Designing a minibinder for holo-[acyl-carrier-protein] synthase

The target is holo-[acyl-carrier-protein] synthase from Bacilli: MTVRIGTDIIEISRIQAANANNERFKDRILSAQELEHFKTLAPVSQLNFLAGRFSAKEAYAKAMGTGIGRLKFSDITILPNDQGRPIILDGPIVKGAQVSISHCKEYATAVVLFELSEEVIEKQWHQFLAQKGME

The starting binder: DWAERLLIKFYIAVAAAREEARRQGNPDGELSPEVKERLLREFEAKIRRAARRMGEEERGRRLYEVIRSQLN

The predicted pose of the binder on its target:
């Protein structure tokens, strides 16, 4: 059993500028389910959500390490549960993965932790690639 | 996906550069040739390194053409 951890921090203003400059920017980051949730949010909450999900998916990628597949950020789904806590619902590693997302006025940050054996991680990664046609 | 991650980072870098251009008195956010050349050089290096590591040099060349066309 091993622990992998990834973290990321980003200036929210950089995400705001990128999203304003390119209408498809959010589509490259958010999964379809996340985009549906995003659309229900007020503008300030939309920005925090997008920046937080970018940071969380960077953290997720860092925890995964280098891969031979083509994992897209839009393939990962992180949505609040009934109590508002972000839960990883879809992606290469779901069971045994946790995420925490935080923000202040200027920054969004996230931590992703995998608590799984290396063998299980490799198995789940290959199964995900096969399911998504990303072999 | 290494290519998509670099493209996302490119969009973030361009938007930041356009904000800086606006702060310096260009209300349209148009980038100077010097800034464009710096961005292209930076991302060419990042793309070449990633593409070589992944054995996908052709894909790297196509990605570079995409970012170059978006600055021209």
């Amino acid at each position: 059993m091993t622990v992998r951890i990834g973290t990321d921090i980003i200036e929210i203003s950089r995400i705001q500028a990128a999203n304003a400059n390119n209408e498809r920017f959010k589509d490259r980051i958010l999964s379809a389910q996340e985009l549906e949730h995003f659309k229900t949010l007020a503008p300030v909450s939309q920005l925090n959500f997008l920046a937080g999900r970018f940071s969380a998916k960077e953290a997720y990628a860092k925890a995964m390490g280098t891969g031979i597949g083509r994992l897209k950020f839009s393939d990962i789904t992180i949505l609040p549960n009934d109590q508002g806590r972000p839960i990883i619902l879809d992606g290469p590693i779901v069971k045994g993965a946790q995420v925490s997302i935080s923000h202040c006025k200027e920054y969004a940050t996230a931590v992703v932790l995998f608590e799984l054996s290396e063998e299980v991680i490799e198995k789940q990664w290959h199964q995900f690639l096969a399911q998504k046609g990303m072999e | 996906d290494w290519a998509e991650r670099l493209l996302i980072k490119f969009y973030i870098a361009v938007a930041a550069a356009r904000e800086e251009a606006r702060r310096q008195g260009n209300p349209d956010g148009e980038l100077s040739p010097e800034v464009k050349e710096r961005l292209l050089r930076e991302f060419e290096a990042k793309i070449r390194r990633a593409a070589r590591r992944m054995g996908e040099e052709e894909r790297g060349r196509r990605l570079y053409e995409v970012i170059r066309s978006q600055l021209n």

Every structure and every effect on binding described here is a computed prediction, plausible but not measured.

What happens when the starting binder takes D1N, R18L and M54V? D1 rests against target R70 and shares a backbone hydrogen bond with target L71, R18 hydrogen-bonds to target N21, and M54 grazes target G69.

Result: A large predicted loss. The binder can no longer be placed reliably on the target, so the contacts cannot show which mutation is responsible. The starting binder remains the current lead.

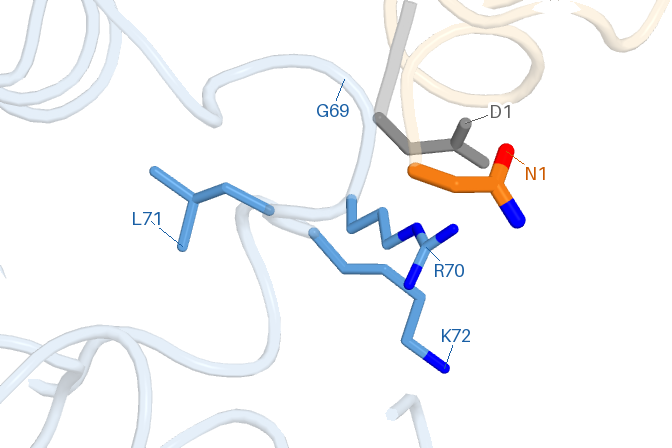
D1N is shown with target G69, R70, L71 and K72, with the old side chain in gray, the new one in orange and target residues in blue. Dashes in these pictures mark polar contacts in a single prediction; the text follows the consensus of the predictions, so the two can differ.

How does the binder fare with D1A, E19M and R59E? D1 meets target R70 and L71, E19 brushes target A17, and R59 holds its positive charge near that of target R70.

Result: It ranks about level with the current lead and is not kept. A1 touches target R70 and L71 without the backbone hydrogen bond, M19 meets target S13 and A17, and E59 makes no lasting contact. Relief of charge repulsion may offset lost hydrogen bonding.

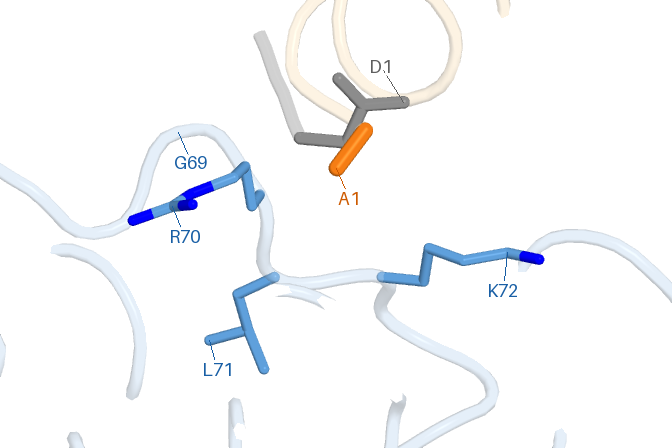
D1A is shown beside target G69, R70, L71 and K72.

What do E4K, I8V and E19R do together in the first helix? E4 forms a salt bridge with target R28, I8 lies against target F25, R28 and F54, and E19 just reaches target A17.

Result: The design ranks lower. The binder adopts a different pose, with K4 at target D82, V8 at target N81 and D82, and R19 hydrogen-bonded to the backbone of target L89. A positive charge facing target R28 may disfavor the original pose, though E4K is not tested alone.

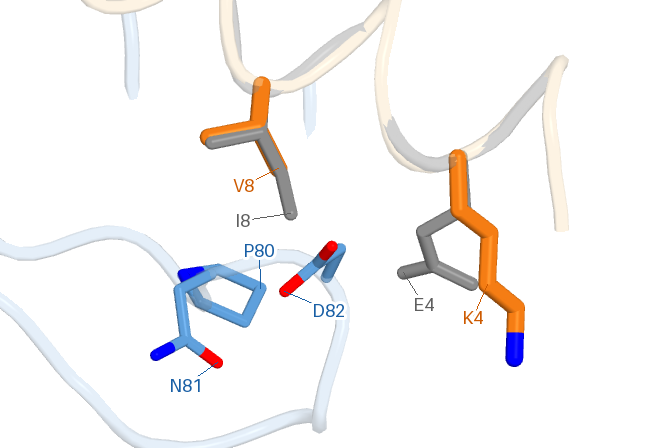
I8V and E4K are shown near target P80, N81 and D82, with the old binder laid onto the new pose.

What about D1T alone, replacing the aspartate that touches target R70 and bonds to the backbone of target L71?

Result: It is predicted to bind worse. T1 keeps the backbone bond but leans on target K72 instead of R70, and binder E4 loses its salt bridge to target R28. Those losses probably outweigh new contacts made by binder W2 and I8.

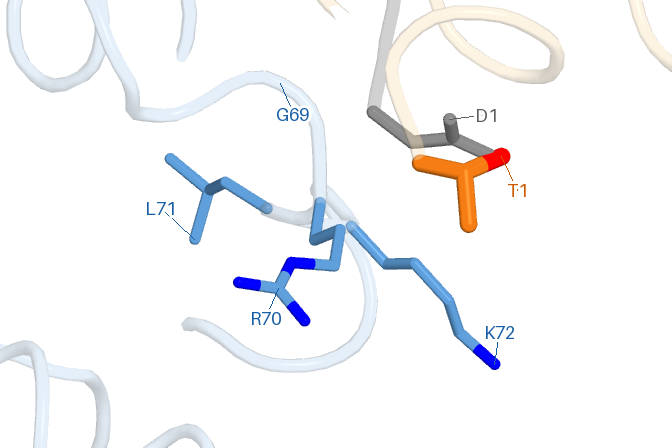
D1T is shown with target G69, R70, L71 and K72.

What is the effect of A15I? This alanine in the first helix sits against target A17, A18 and N21.

Result: The design ranks far lower. I15 contacts target R14 and A17, while binder D1 loses its contact with target R70, Y11 leaves target R28, and R18 loses its hydrogen bond to target N21. The branched side chain probably needs more room than the target helix allows.

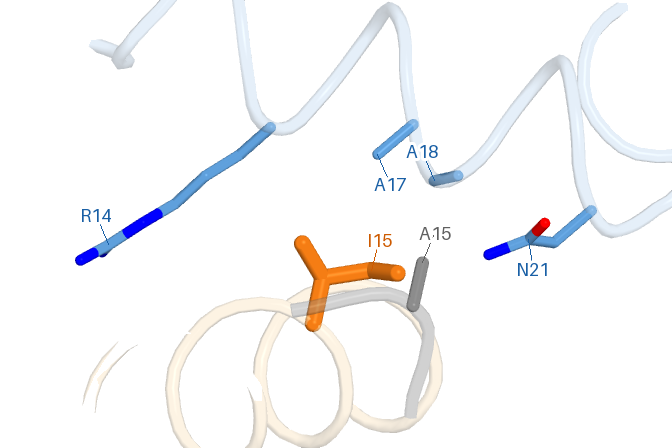
A15I is shown facing target R14, A17, A18 and N21.

And A15G, which removes the methyl group facing target A17, A18 and N21?

Result: Essentially no predicted change, and the current lead stays. G15 only skims those residues, while binder Y11 settles against target N22 and binder R18 against target N21. Being small seems to matter more here than the methyl's own contacts.

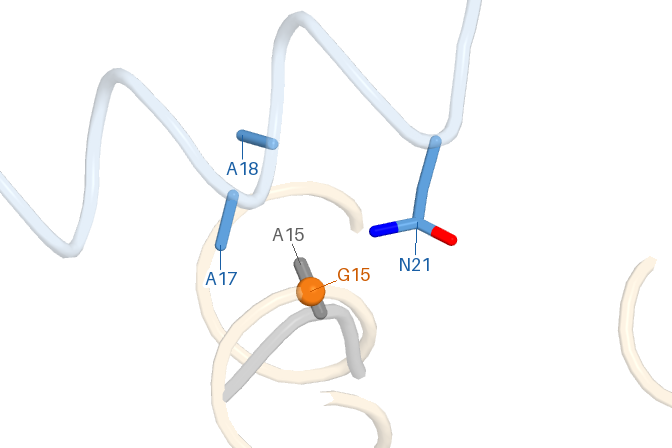
A15G is shown facing target A17, A18 and N21.

How do I12Y, E56Y and R59D compare with the current lead? I12 nestles among target R14, F25 and F54, while E56 forms a salt bridge with target R70 and R59 lies near that same arginine.

Result: The design is predicted to bind much worse. Y12 reaches target I10, R14, I15 and F54 and bonds to the backbone of target E11. Y56 hydrogen-bonds to target R70, and D59 has no stable partner. The salt bridge from binder R5 to target E58 disappears, as does D1's bond to target L71. Tyrosine's bulk may displace the helix, though the other mutations could contribute.

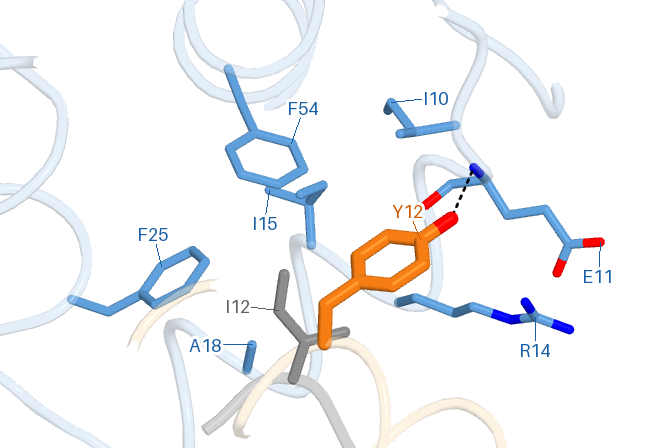
I12Y is shown among target I10, E11, R14, I15, F25 and F54.

What follows from L7W, I8D and M54F? L7 lightly touches target R28, I8 rests on target F25, R28 and F54, and M54 grazes target G69.

Result: A large predicted loss, with no dependable placement of the binder. Burying aspartate's charge against the target's phenylalanines is a likely cause, but its effect cannot be separated from those of the added rings.

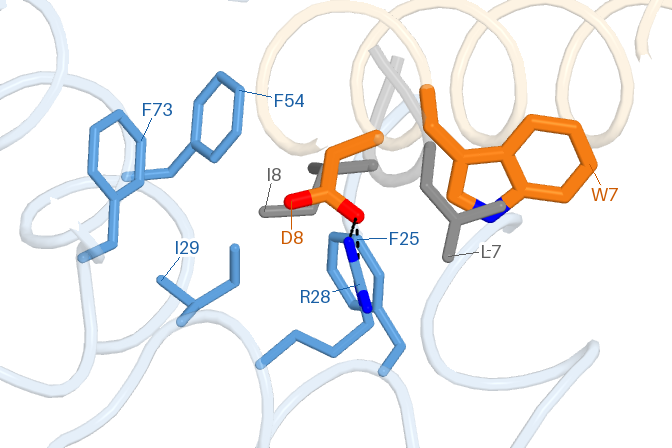
I8D and L7W are shown with target F25, R28, I29, F54 and F73.

Where do R5E, E56Q and R59Y leave the binder? R5 forms a salt bridge with target E58 and touches target F73. E56 pairs with target R70, which also has binder R59 nearby.

Result: It ranks lower. E5 still touches target F73 but now faces the like charge of target E58, and neither Q56 nor Y59 holds on to the target. Giving up salt bridges while adding repulsion plausibly explains the drop.

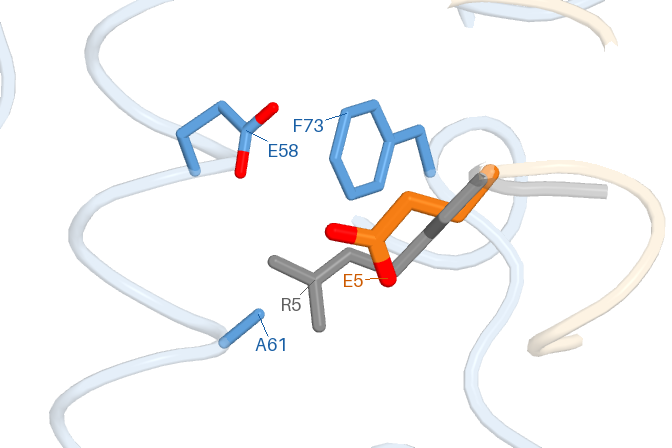
R5E is shown beside target E58, A61 and F73.

What does K9R do, at a lysine that makes only faint contact with target E58?

Result: The ranking hardly moves, and the mutation is not kept. R9 forms a salt bridge with target E58, but the pairing may only repay the cost of taking both charges away from water.

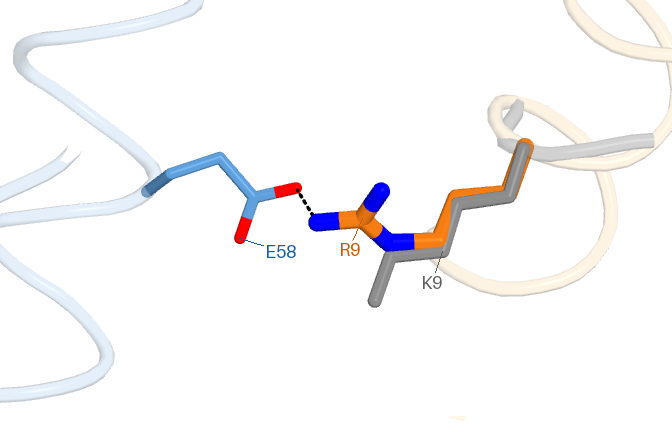
K9R is shown with target E58.

What if the binder carries E4K, L7V and I12M? E4 pairs with target R28, L7 brushes it, and I12 sits against target R14, F25 and F54.

Result: The design ranks far lower and has no trustworthy pose. Both designs containing E4K lose the original placement, which fits repulsion from target R28, although each carries other mutations too.

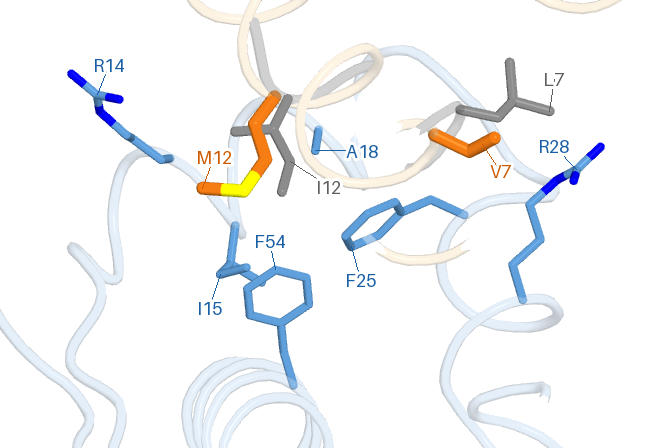
I12M and L7V are shown with target R14, I15, A18, F25, R28 and F54.

How does R5W fare, replacing the arginine that pairs with target E58 and touches target F73?

Result: A predicted gain, and this design becomes the current lead. W5 fits among target E58, A61, I68, L71, K72 and F73 and hydrogen-bonds to the backbone of L71. Binder D1 adds a backbone bond to target R70, and W2 meets target I68. A broad ring that fills this largely nonpolar pocket and donates a hydrogen bond appears to be worth more than the salt bridge.

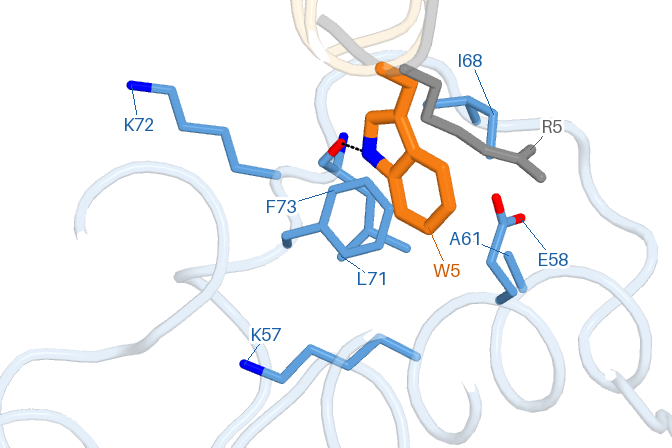
R5W is shown among target E58, A61, I68, L71, K72 and F73.

What comes of adding D1L, K9Y and Y11L? In the current lead, D1 makes backbone bonds with target R70 and L71, K9 forms a salt bridge with target E58, and Y11 lies against target N22 and R28.

Result: The design is predicted to bind worse. L1 bonds through its backbone to target G69 and L71, Y9 hydrogen-bonds to target E58, and L11 meets target N22 and F25. Binder W2 slips from target I68, and W5 from target K72. Losing the charges at positions 1 and 9 may matter, but no mutation is isolated.

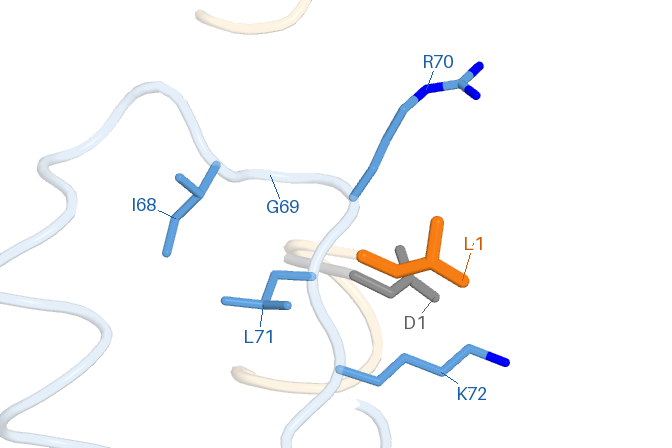
D1L is shown with target I68, G69, R70, L71 and K72.

What about I12H alone? The isoleucine is surrounded by target R14, I15, F25 and F54.

Result: This single mutation brings a large predicted loss and leaves the binder without a reliable pose. The mostly hydrophobic patch probably suits a compact, branched hydrocarbon better than a polar ring, which also fits the designs containing I12Y and I12M.

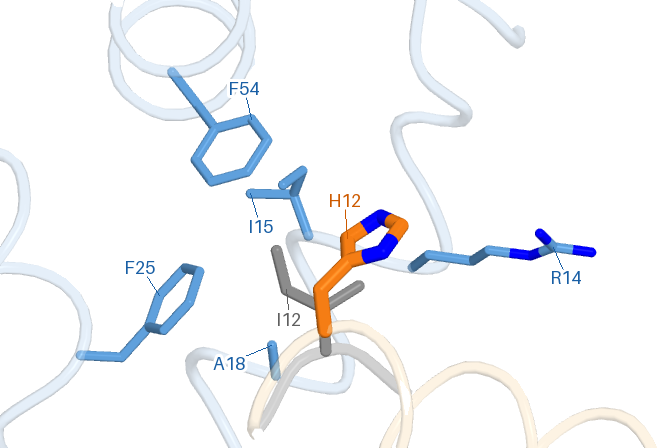
I12H is shown among target R14, I15, A18, F25 and F54.

How does a design with W5I, R18H and E19R rank? W5 occupies the pocket around target A61, I68 and F73 and bonds to target L71. R18 just reaches target N21, as E19 does target A17.

Result: Far lower than the current lead. I5 touches only target F73, H18 stays at the fringe of target N21, and R19 hydrogen-bonds to target S13. The emptied pocket is the likeliest cause, since isoleucine has neither tryptophan's reach nor its side-chain donor, though the other mutations may play a part.

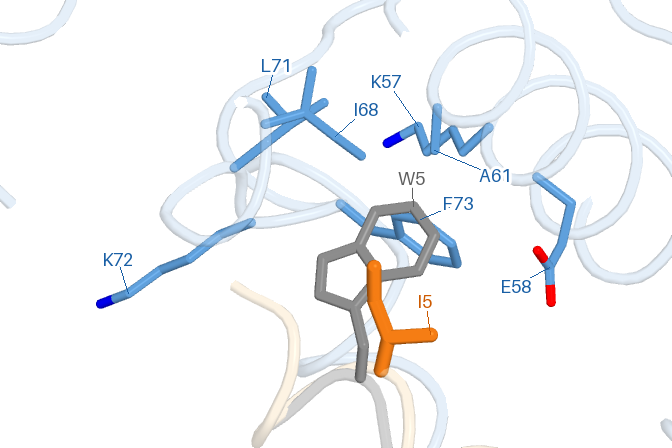
W5I is shown with target E58, A61, I68, L71, K72 and F73.

What do I8V, Y11L and M54Y do in combination? I8 contacts target R28, I29 and F73, Y11 contacts target N22 and R28, and M54, in the second helix, rests on target G69.

Result: The design is predicted to bind better and becomes the current lead. V8 keeps its neighbors and adds target F54, L11 moves onto target F25, and Y54 hydrogen-bonds to the backbone of target I68 and G69. Smaller side chains may seat the first helix more snugly while tyrosine holds the target loop. I8V and Y11L also occur in lower-ranked designs, so the credit belongs to the combination.

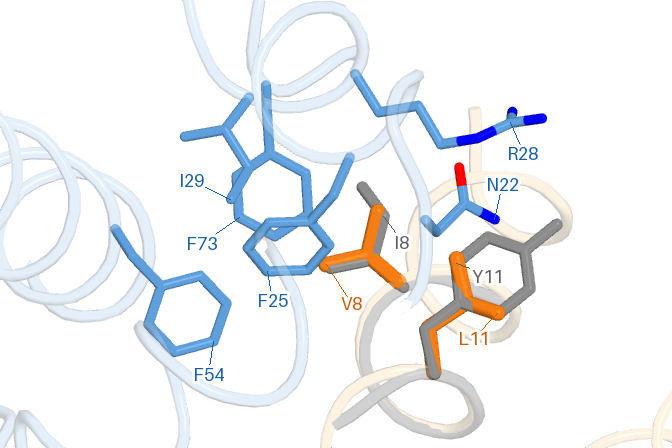
I8V and Y11L are shown with target N22, F25, R28, I29, F54 and F73.

What happens with A13D, A15G and A16E? A13 has no regular contact with the target, A15 lies against target A17 and A18, and A16 touches target R14.

Result: The design ranks higher, and all three mutations enter the current lead. D13 and E16 both form salt bridges with target R14, although E16 also approaches the negative target E11. G15 only skims the target helix, and binder I12 gains contact with target A18. The acids may secure the arginine while glycine leaves room, but their shares are unknown.

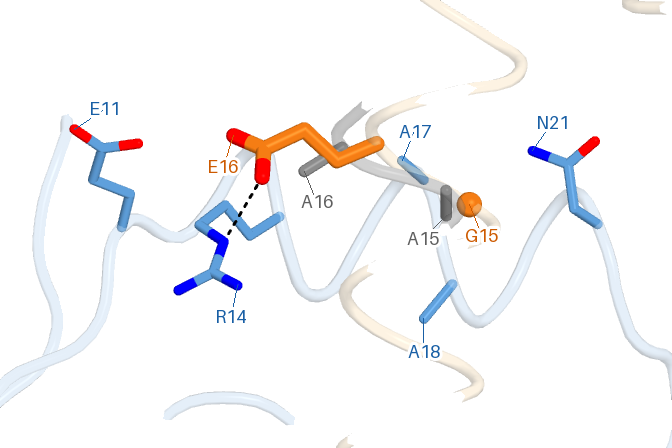
A15G and A16E are shown with target E11, R14, A17, A18 and N21.

What is the effect of E16D? The glutamate lies along target R14 and pairs with it, close to the like charge of target E11.

Result: A predicted loss, so E16 stays. D16 keeps the salt bridge and avoids target E11, but binder D1, I12 and E19 no longer rest against target R70, A18 and A17, respectively. The shorter side chain may shift the helix in order to reach its partner.

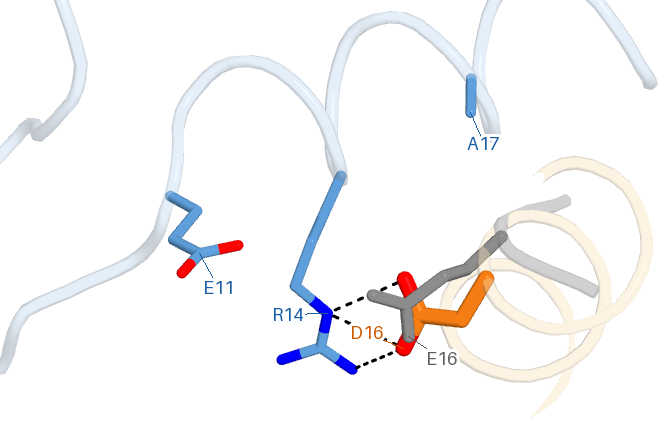
E16D is shown beside target E11, R14 and A17.

The best design overall carries R5W, I8V, Y11L, A13D, A15G, A16E and M54Y. It ranks far higher than the starting binder, and its interface is predicted with confidence.

Its sequence: DWAEWLLVKFLIDVGEAREEARRQGNPDGELSPEVKERLLREFEAKIRRAARRYGEEERGRRLYEVIRSQLN

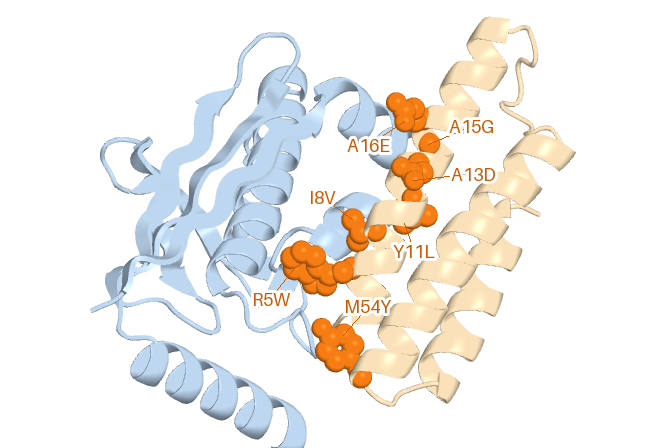
The whole final complex is shown with the target in pale blue, the binder in pale orange and the side chains that differ from the start as orange spheres.

What does this target want from a binder? The predictions favor a first helix with a closely fitted hydrophobic face. Tryptophan at binder position 5 fills the pocket around target A61, I68 and F73 and bonds to the backbone of target L71, while isoleucine at 12 covers target I15, F25 and F54. Valine at 8 and leucine at 11 are favored together with a tyrosine at 54 that bonds to the target loop. Position 15 does best when small, as alanine or glycine.

Around that face, the predictions favor complementary charges: binder D1 and E56 at target R70, E4 at target R28, K9 at target E58, and D13 and E16 at target R14, with the longer acid preferred at 16. They disfavor threonine at 1, histidine at 12 and a bulky isoleucine at 15. Less certainly, because the mutations come in groups, they also argue against lysine at 4, glutamate or isoleucine at 5, aspartate at 8, and tyrosine or methionine at 12.